Ranking minibinder variants against an LprI-like protein

The target is the lysozyme inhibitor LprI-like N-terminal domain-containing protein.

Target sequence: MLKYVFFSLLLIPATATAEKLPPASEPLSDCTAPQTDPNAVHQCLFAMGDQVERDMVRAYLDAQAALAAFDQAFSRKADASASALLQSSQIAFEEYRKYHCAFPERLSLGGTAAINVTLSCRIDLTRSRIEQLQDYATAR

Starting minibinder: SDIVEDYFDIVDLILNGFSEDDVLEAIKKLLKDHKSQIDEHVKNYLFGIFVSYGVDPDRLDYVIFVLG

A model of the two together, with the target as the first chain:
């Protein structure tokens, strides 16, 4: 059973890595469509990333407030609480995002294009996280 | 004032090379102004983030967990 779970994780990377070379992710594609100037594309991604990061922090605070109310209503101890789990999951997400989005730069020879792919990767993951956080805040 | 904007104003202080004393005073103000939104779990999140930006962990621990 543990072997199949570990093999399933390996299978996911194997099926993903061969066929899903990073097509322009949605943020990079959106910032490239209206302009060809690399500096303008970078500025677009930077501004988008700044806004998305702010949206994530707000979604996290809303989720923490909702889960704190849930924990109080059910007298959950801090170490087993939903708020504690959310805290741990957010720390893990930000660490994962950091290292995962470093791969485009590490797998290339560097340059400005790699920076924009890194920014796009961060925005894409962060948008998905915002949806999860919003679900926690409104799960009732 | 909005807690998210105040938080990112502190990040901007750090990135623009303001003194650690200035940064810690701004963190104290954040905690005071937004006390109702900043519980223990939010404090732990802020601690981890500001340490990652290079704020001294011992001084930050005092500001967040003793004073806050």
């Amino acid at each position: 059973m543990l072997k199949y779970v570990f093999f399933s994780l390996l299978l996911i990377p194997a099926t993903a890595t061969a066929e899903k070379l990073p097509p322009a992710s949605e943020p990079l594609s959106d910032c490239t469509a209206p302009q060809t100037d690399p500096n303008a594309v970078h500025q677009c991604l930077f501004a988008m990333g700044d806004q998305v990061e702010r949206d994530m922090v707000r979604a996290y605070l809303d989720a923490q407030a909702a889960l704190a109310a849930f924990d109080q209503a059910f007298s959950r101890k801090a170490d087993a609480s939903a708020s504690a789990l959310l805290q741990s999951s957010q720390i893990a997400f930000e660490e994962y995002r950091k290292y995962h989005c470093a791969f485009p730069e590490r797998l290339s020879l560097g340059g400005t294009a790699a920076i924009n792919v890194t920014l796009s990767c961060r925005i894409d993951l962060t948008r998905s996280r915002i949806e999860q956080l919003q679900d926690y805040a409104t799960a009732r | 004032s909005d807690i998210v904007e105040d938080y990112f104003d502190i990040v901007d202080l750090i990135l623009n090379g303001f003194s650690e004393d200035d940064v810690l005073e701004a963190i104290k103000k954040l905690l005071k102004d937004h006390k109702s939104q900043i519980d223990e779990h939010v404090k732990n999140y802020l601690f981890g983030i500001f340490v990652s930006y290079g704020v001294d962990p011992d001084r930050l621990d005092y500001v967040i967990f003793v004073l806050g």

All structures and effects described here are computed predictions, and none has been confirmed by experiment.

1. Glu5Asp/Leu15Arg/Tyr45Phe is predicted to bind more weakly than the starting design, our first reference. There, binder Glu5 forms a salt bridge with target Arg54, while binder Tyr45 lies against target Tyr60, Gln90 and Glu94 and hydrogen-bonds to the last. Asp has less reach and Phe lacks the hydroxyl, but the variant cannot be placed reliably, so the cause is uncertain.

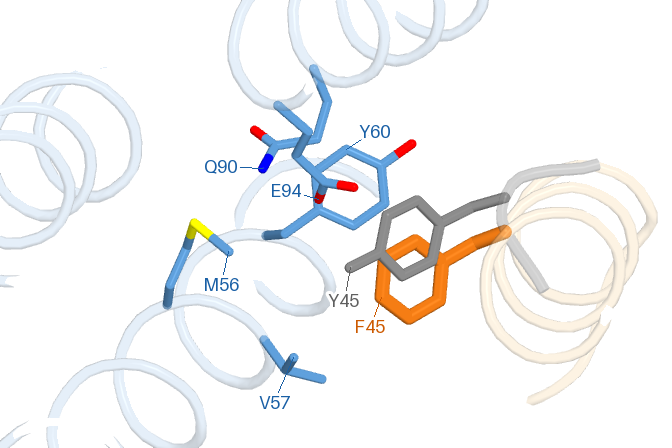
Tyr45Phe near target Tyr60, Gln90 and Glu94, with the old side chain gray, the new one orange and target residues blue. Throughout, dashed lines are the polar contacts of just the one model drawn; the text follows the consensus of the predictions, so the two can differ.

2. Asp2Arg/Phe8Arg is expected to reduce affinity sharply. In the reference, binder Asp2 pairs with target Arg58, and Phe8, on binder helix 1, covers target Glu53, Arg54 and Val57. No dependable complex emerges, plausibly because both new positive charges face target arginines.

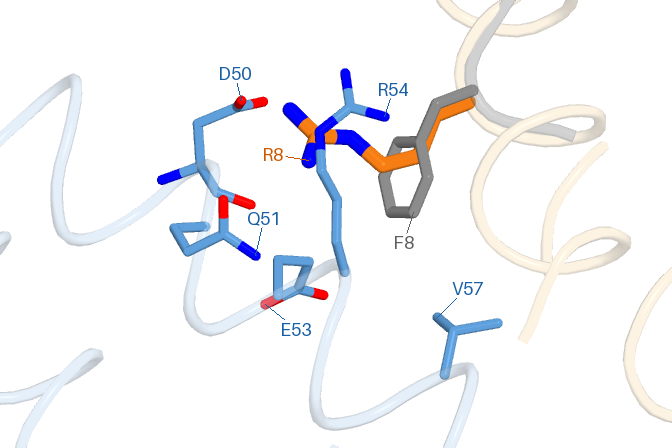
Phe8Arg overlaid on the reference pose, near target Glu53, Arg54 and Val57.

3. The calculation strongly disfavors Phe8Ile/Tyr45Glu. Both aromatic rings go, and a carboxylate replaces the group that donated a hydrogen bond to target Glu94. Lost packing and charge repulsion are likely explanations, though there is no trustworthy pose to check.

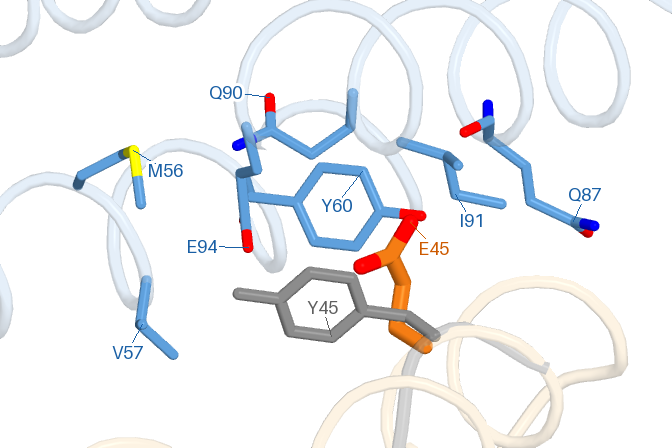
Tyr45Glu overlaid on the reference pose, near target Tyr60, Gln90 and Glu94.

4. Ile3Leu/Val4Tyr/Phe8Trp is expected to hurt badly. Binder Ile3 normally rests on target Leu61, and binder Val4 on target Arg54 and Arg58. The variant finds no clear docking position, suggesting that this face of helix 1 cannot take so much added bulk.

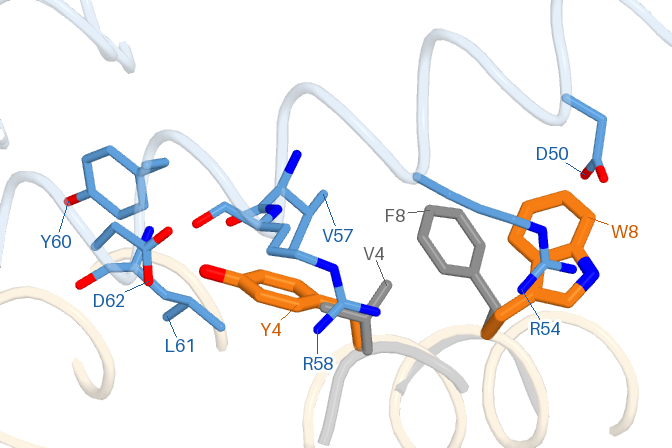
Val4Tyr/Phe8Trp overlaid on the reference pose, near target Arg54, Val57, Arg58 and Leu61.

5. With Asp39Asn/Val42Arg, the binder is predicted to bind much more weakly. Its loop residue Asp39 only grazes target Ala68, whereas Val42, on binder helix 3, sits against target Leu61 and Gln64. A long, charged side chain in that snug spot is the likelier problem, although the variant's placement is unresolved.

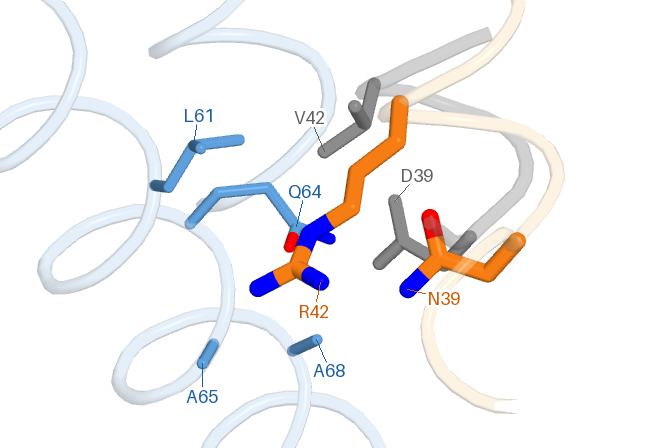
Asp39Asn/Val42Arg beside target Leu61, Gln64 and Ala68.

6. Asp2Trp/Asn44Glu is heavily disfavored by the calculation. Trp cannot reproduce the salt bridge to target Arg58, and Glu puts a charge where binder Asn44 hydrogen-bonded to target Gln87. Without a credible complex, either could be responsible.

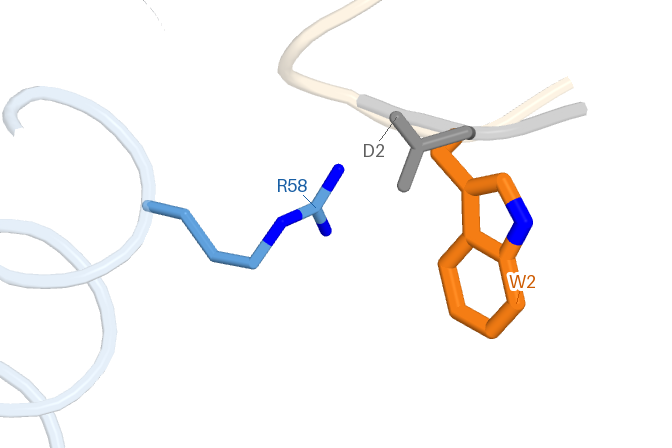
Asp2Trp overlaid on the reference pose, near target Arg58.

7. Leu13Met/Leu15Arg/Gly48Arg is expected to enhance affinity and becomes the reference. None of the replaced residues touched the target consistently, and Met13 does not either. Binder Arg15 now forms a salt bridge with target Asp50, while binder Arg48 lies across target Ile91 and pairs with target Glu94. These additions probably outweigh losses that include the hydrogen bonds from binder Asn44 and Tyr45, but no single mutation can take the credit.

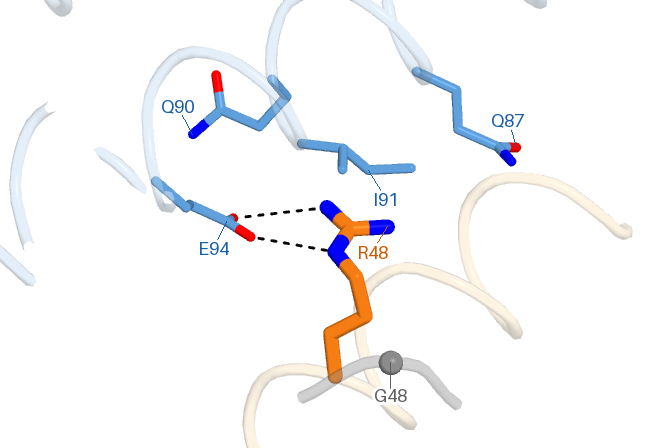
Gly48Arg beside target Gln87, Ile91 and Glu94.

8. Phe8Thr/Val42His/Tyr45Trp is expected to reduce affinity greatly. The original side chains cover a largely nonpolar strip that includes target Val57, Tyr60 and Leu61. Thr is smaller, His more polar and Trp bulkier than what each replaces, which may explain why no convincing arrangement appears.

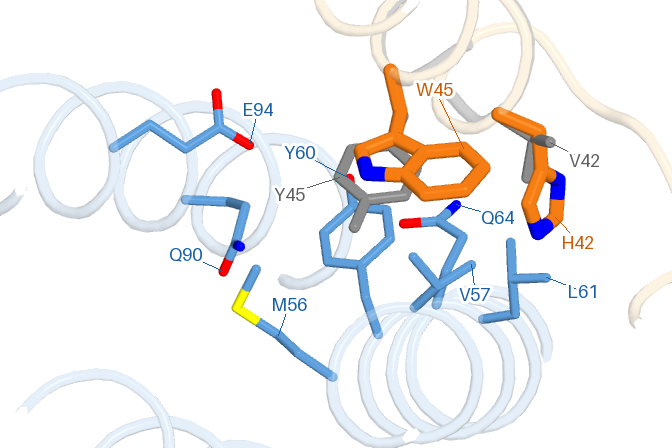
Val42His/Tyr45Trp overlaid on the reference pose, near target Val57, Tyr60, Leu61 and Gln64.

9. Arg15Thr/Asp39Thr is expected to hurt. Binder position 15 loses its salt bridge to target Asp50, and position 39 trades the reference's hydrogen bond with target Gln64 for a faint touch on target Ala68. Binder Asn44 regains its hydrogen bond to target Gln87, apparently too little to compensate.

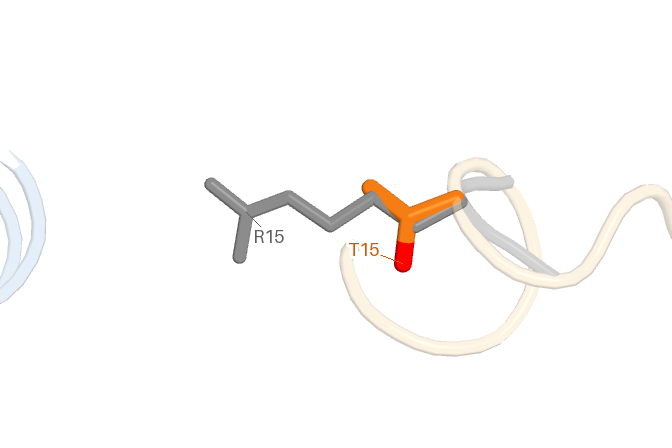
Arg15Thr, with the reference binder overlaid on the new pose and no target residue near enough to draw.

10. Val4Ser/Phe8Gln/Tyr45Met is predicted to bind far more weakly. Binder Ser4 hydrogen-bonds to target Arg58 and Asp62, binder Gln8 also reaches that arginine, and Met45 keeps the tyrosine's packing partners. However, the binder shifts and loses the salt bridges from its Asp2 and Arg15. New hydrogen bonds seem a poor substitute for the original nonpolar fit.

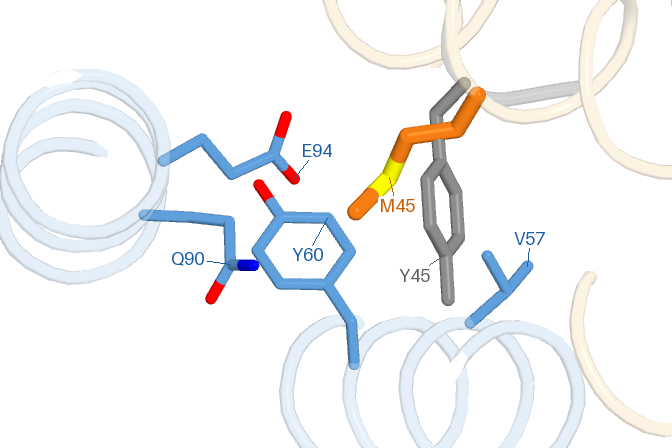
Tyr45Met near target Val57, Tyr60 and Gln90, with the reference binder overlaid on the new pose.

11. Asp39Asn/His41Arg leaves predicted affinity about the same and is not kept. Binder Asn39 gives up the hydrogen bond to target Gln64. Binder Arg41 lacks the histidine's hydrogen bond to target Gln87 but lies against target Gln64, Ala84 and Gln87. Both bonds look dispensable, which adds to the suspicion of Val42Arg in variant 5.

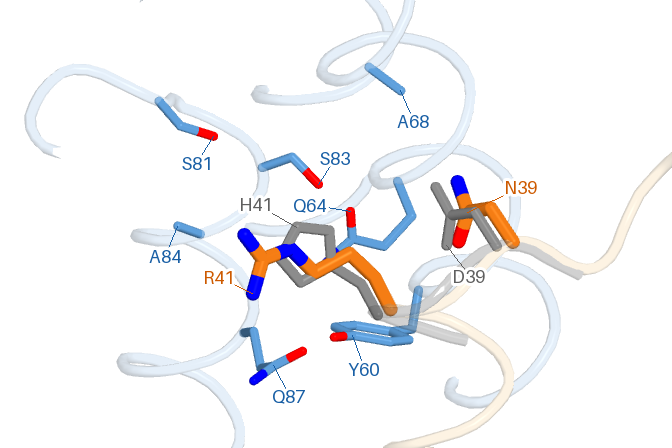
Asp39Asn/His41Arg beside target Gln64, Ala68, Ala84 and Gln87.

12. The calculation strongly disfavors Tyr45Met/Arg48Leu. It removes the ring lying on target Val57, Tyr60 and Gln90 together with the charge paired with target Glu94. The variant has no reliable pose, and this comparison alone cannot separate the two effects.

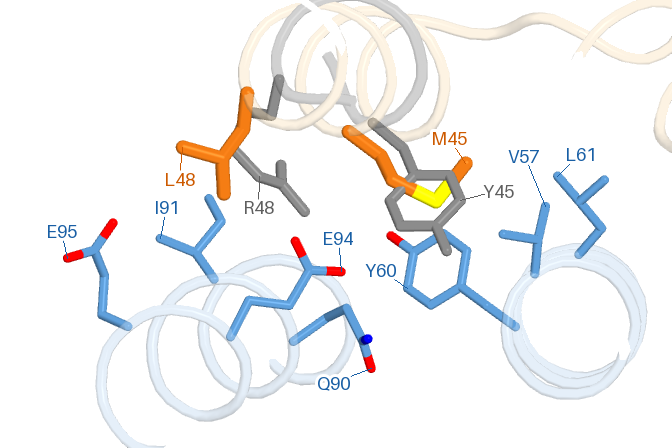
Tyr45Met/Arg48Leu beside target Tyr60, Gln90, Ile91 and Glu94.

13. Tyr45His/Arg48Pro is expected to hurt severely. His offers target Val57 and Tyr60 a smaller, more polar ring. Pro cannot pair with target Glu94 and may distort binder helix 3, though the modelled complex is too uncertain to confirm that.

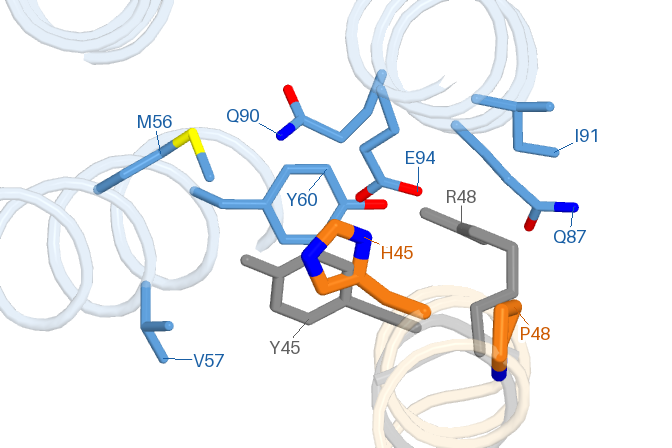
Tyr45His/Arg48Pro overlaid on the reference pose, near target Tyr60, Ile91 and Glu94.

14. Arg15Lys/Tyr45Phe is essentially neutral in the calculation, so the reference stays. Binder Lys15 preserves the salt bridge to target Asp50, and binder Phe45 preserves packing against target Val57, Tyr60 and Gln90. In this background, where the tyrosine has no hydrogen bond to lose, a positive charge at 15 and a phenyl ring at 45 appear sufficient.

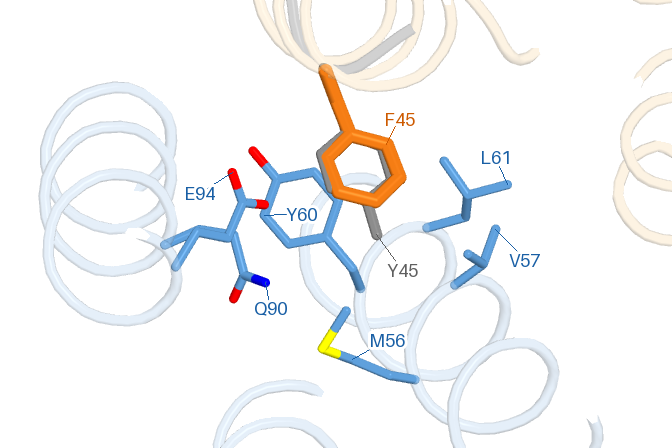
Tyr45Phe beside target Val57, Tyr60 and Gln90.

15. Asp2Gln/His41Ser is expected to reduce affinity. Neutral Gln2 lets go of target Arg58, and the short Ser41 only skims the region around target Gln64, Ser83 and Gln87 that histidine filled. Binder Glu5 picks up target Arg58, but binder Ile3 slips off target Leu61.

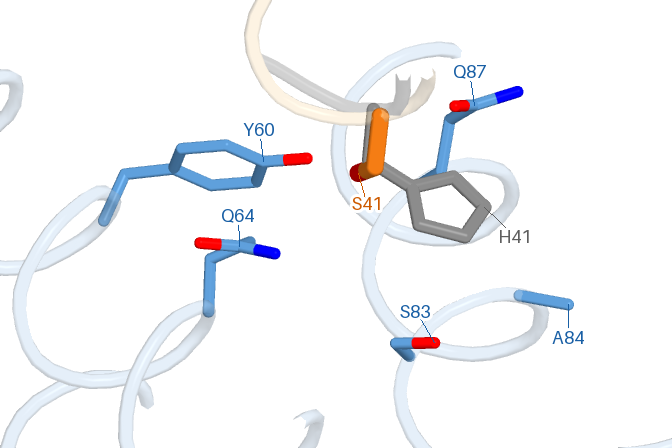
His41Ser beside target Gln64, Ser83, Ala84 and Gln87.

16. Arg48Leu/Asp61Arg is predicted to bind much more tightly and becomes the reference. Binder Leu48 stays on target Ile91 without the salt bridge, while Arg61, on binder helix 4, has no lasting target contact, just like the Asp before it. Binder Val4 gains packing on target Arg54 and Val57, binder Tyr45 trades target Val57 for Ile91, and binder His41 loses its hydrogen bond to target Gln87. These contacts do not readily explain so large a gain; a longer-range charge effect is one possibility.

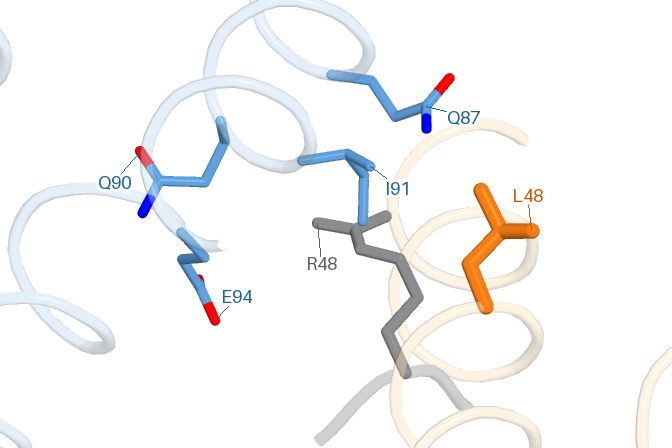
Arg48Leu beside target Ile91 and Glu94.

17. Glu5Asp/Leu48Arg is disfavored by the calculation. Binder Asp5 still pairs with target Arg54, and Arg48 rests on target Ile91, this time without a salt bridge to target Glu94. Binder Tyr45 and Ile49 both lose contact with that isoleucine, so looser packing may be the cost.

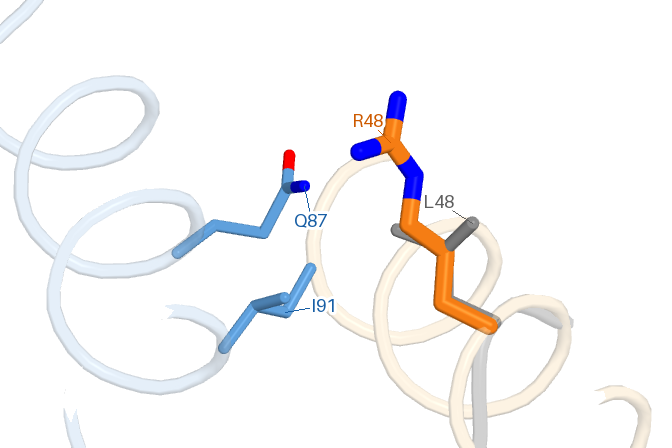
Leu48Arg beside target Gln87 and Ile91.

18. Phe8Trp/Asn44Glu/Tyr45Met is expected to reduce affinity drastically. It enlarges the ring facing target Arg54 and Val57, puts a charge against target Gln87, and removes the tyrosine that hydrogen-bonds to target Glu94 in this reference. No well-defined complex results, and each mutation has previously appeared only in strongly disfavored combinations.

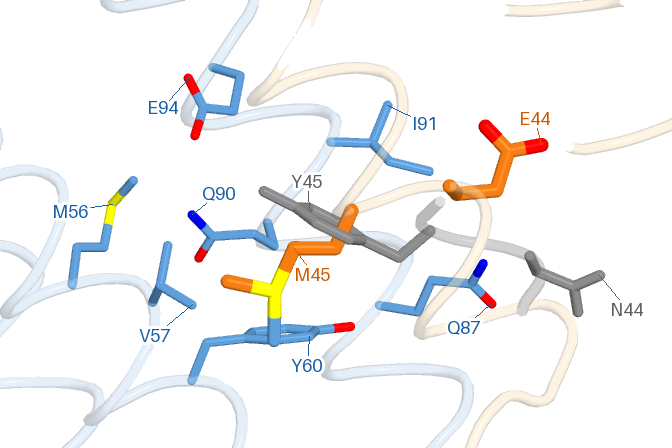
Asn44Glu/Tyr45Met beside target Tyr60, Gln87, Gln90 and Glu94.

19. Tyr7Ile/Leu48Arg is strongly favored by the calculation and becomes the reference. Binder Tyr7 leaned on target Val57, whereas Ile7 only brushes target Val57 and Leu61. Binder Arg48 keeps the contact with target Ile91 and now pairs with target Glu94. Binder Asp39 and His41 regain hydrogen bonds to target Gln64 and Gln87, respectively, and binder Tyr45 trades target Gln90 for Val57. Since Leu48Arg also appears in the disfavored variant 17, the smaller residue at 7 may let the helices seat better, though it is never tested alone.

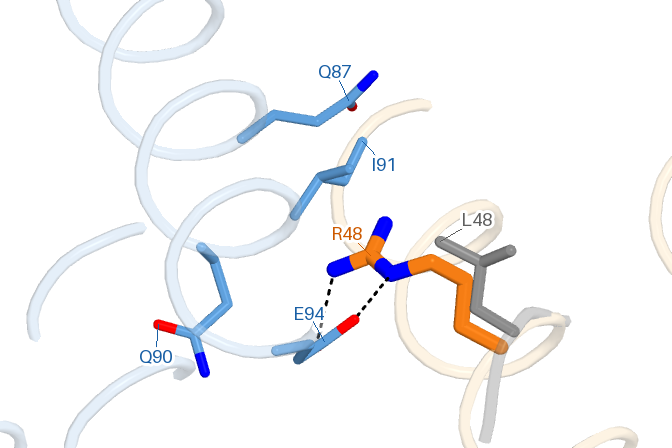
Leu48Arg near target Ile91 and Glu94, with the previous reference binder overlaid on the new pose.

Variant 19 is the best design overall and is predicted to bind far more tightly than the start, from which it differs by Tyr7Ile/Leu13Met/Leu15Arg/Gly48Arg/Asp61Arg.

Final sequence: SDIVEDIFDIVDMIRNGFSEDDVLEAIKKLLKDHKSQIDEHVKNYLFRIFVSYGVDPDRLRYVIFVLG

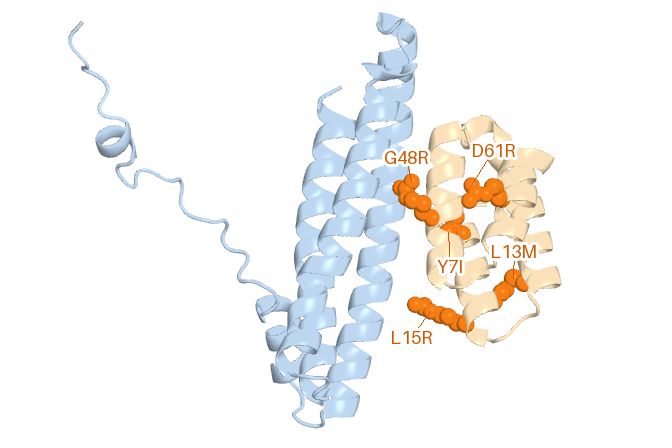
The final complex, with the target pale blue, the binder pale orange and side chains that differ from the start as orange spheres.

For this target, the predictions favor a close nonpolar fit over target Val57, Tyr60 and Leu61. The binder supplies it with aliphatic side chains at 3, 4, 42 and 49, Phe at 8, and Tyr at 45, where Phe is tolerated in one background. Ile at binder position 7 accompanies the best result despite its light contact.

Around that core, they favor complementary charges: an acid at binder position 2 for target Arg58, and Arg or Lys at 15 for target Asp50. Binder position 48 does best covering target Ile91, either with Leu or with Arg, which can also reach target Glu94. His or Arg at 41 and Asn at 44 suit the polar patch around target Gln87. Binder Met13 and Arg61 arrive in favored variants but have no demonstrated role at the interface.

The predictions disfavor combinations that replace binder Phe8 or Asp2, put bulky or polar residues at 4 or 42, shorten 15 to Thr or 41 to Ser, or introduce Glu at 44 or Pro at 48. The same goes for Glu, Met, His or Trp at 45. Every variant carries several mutations, so these single-position preferences remain inferences.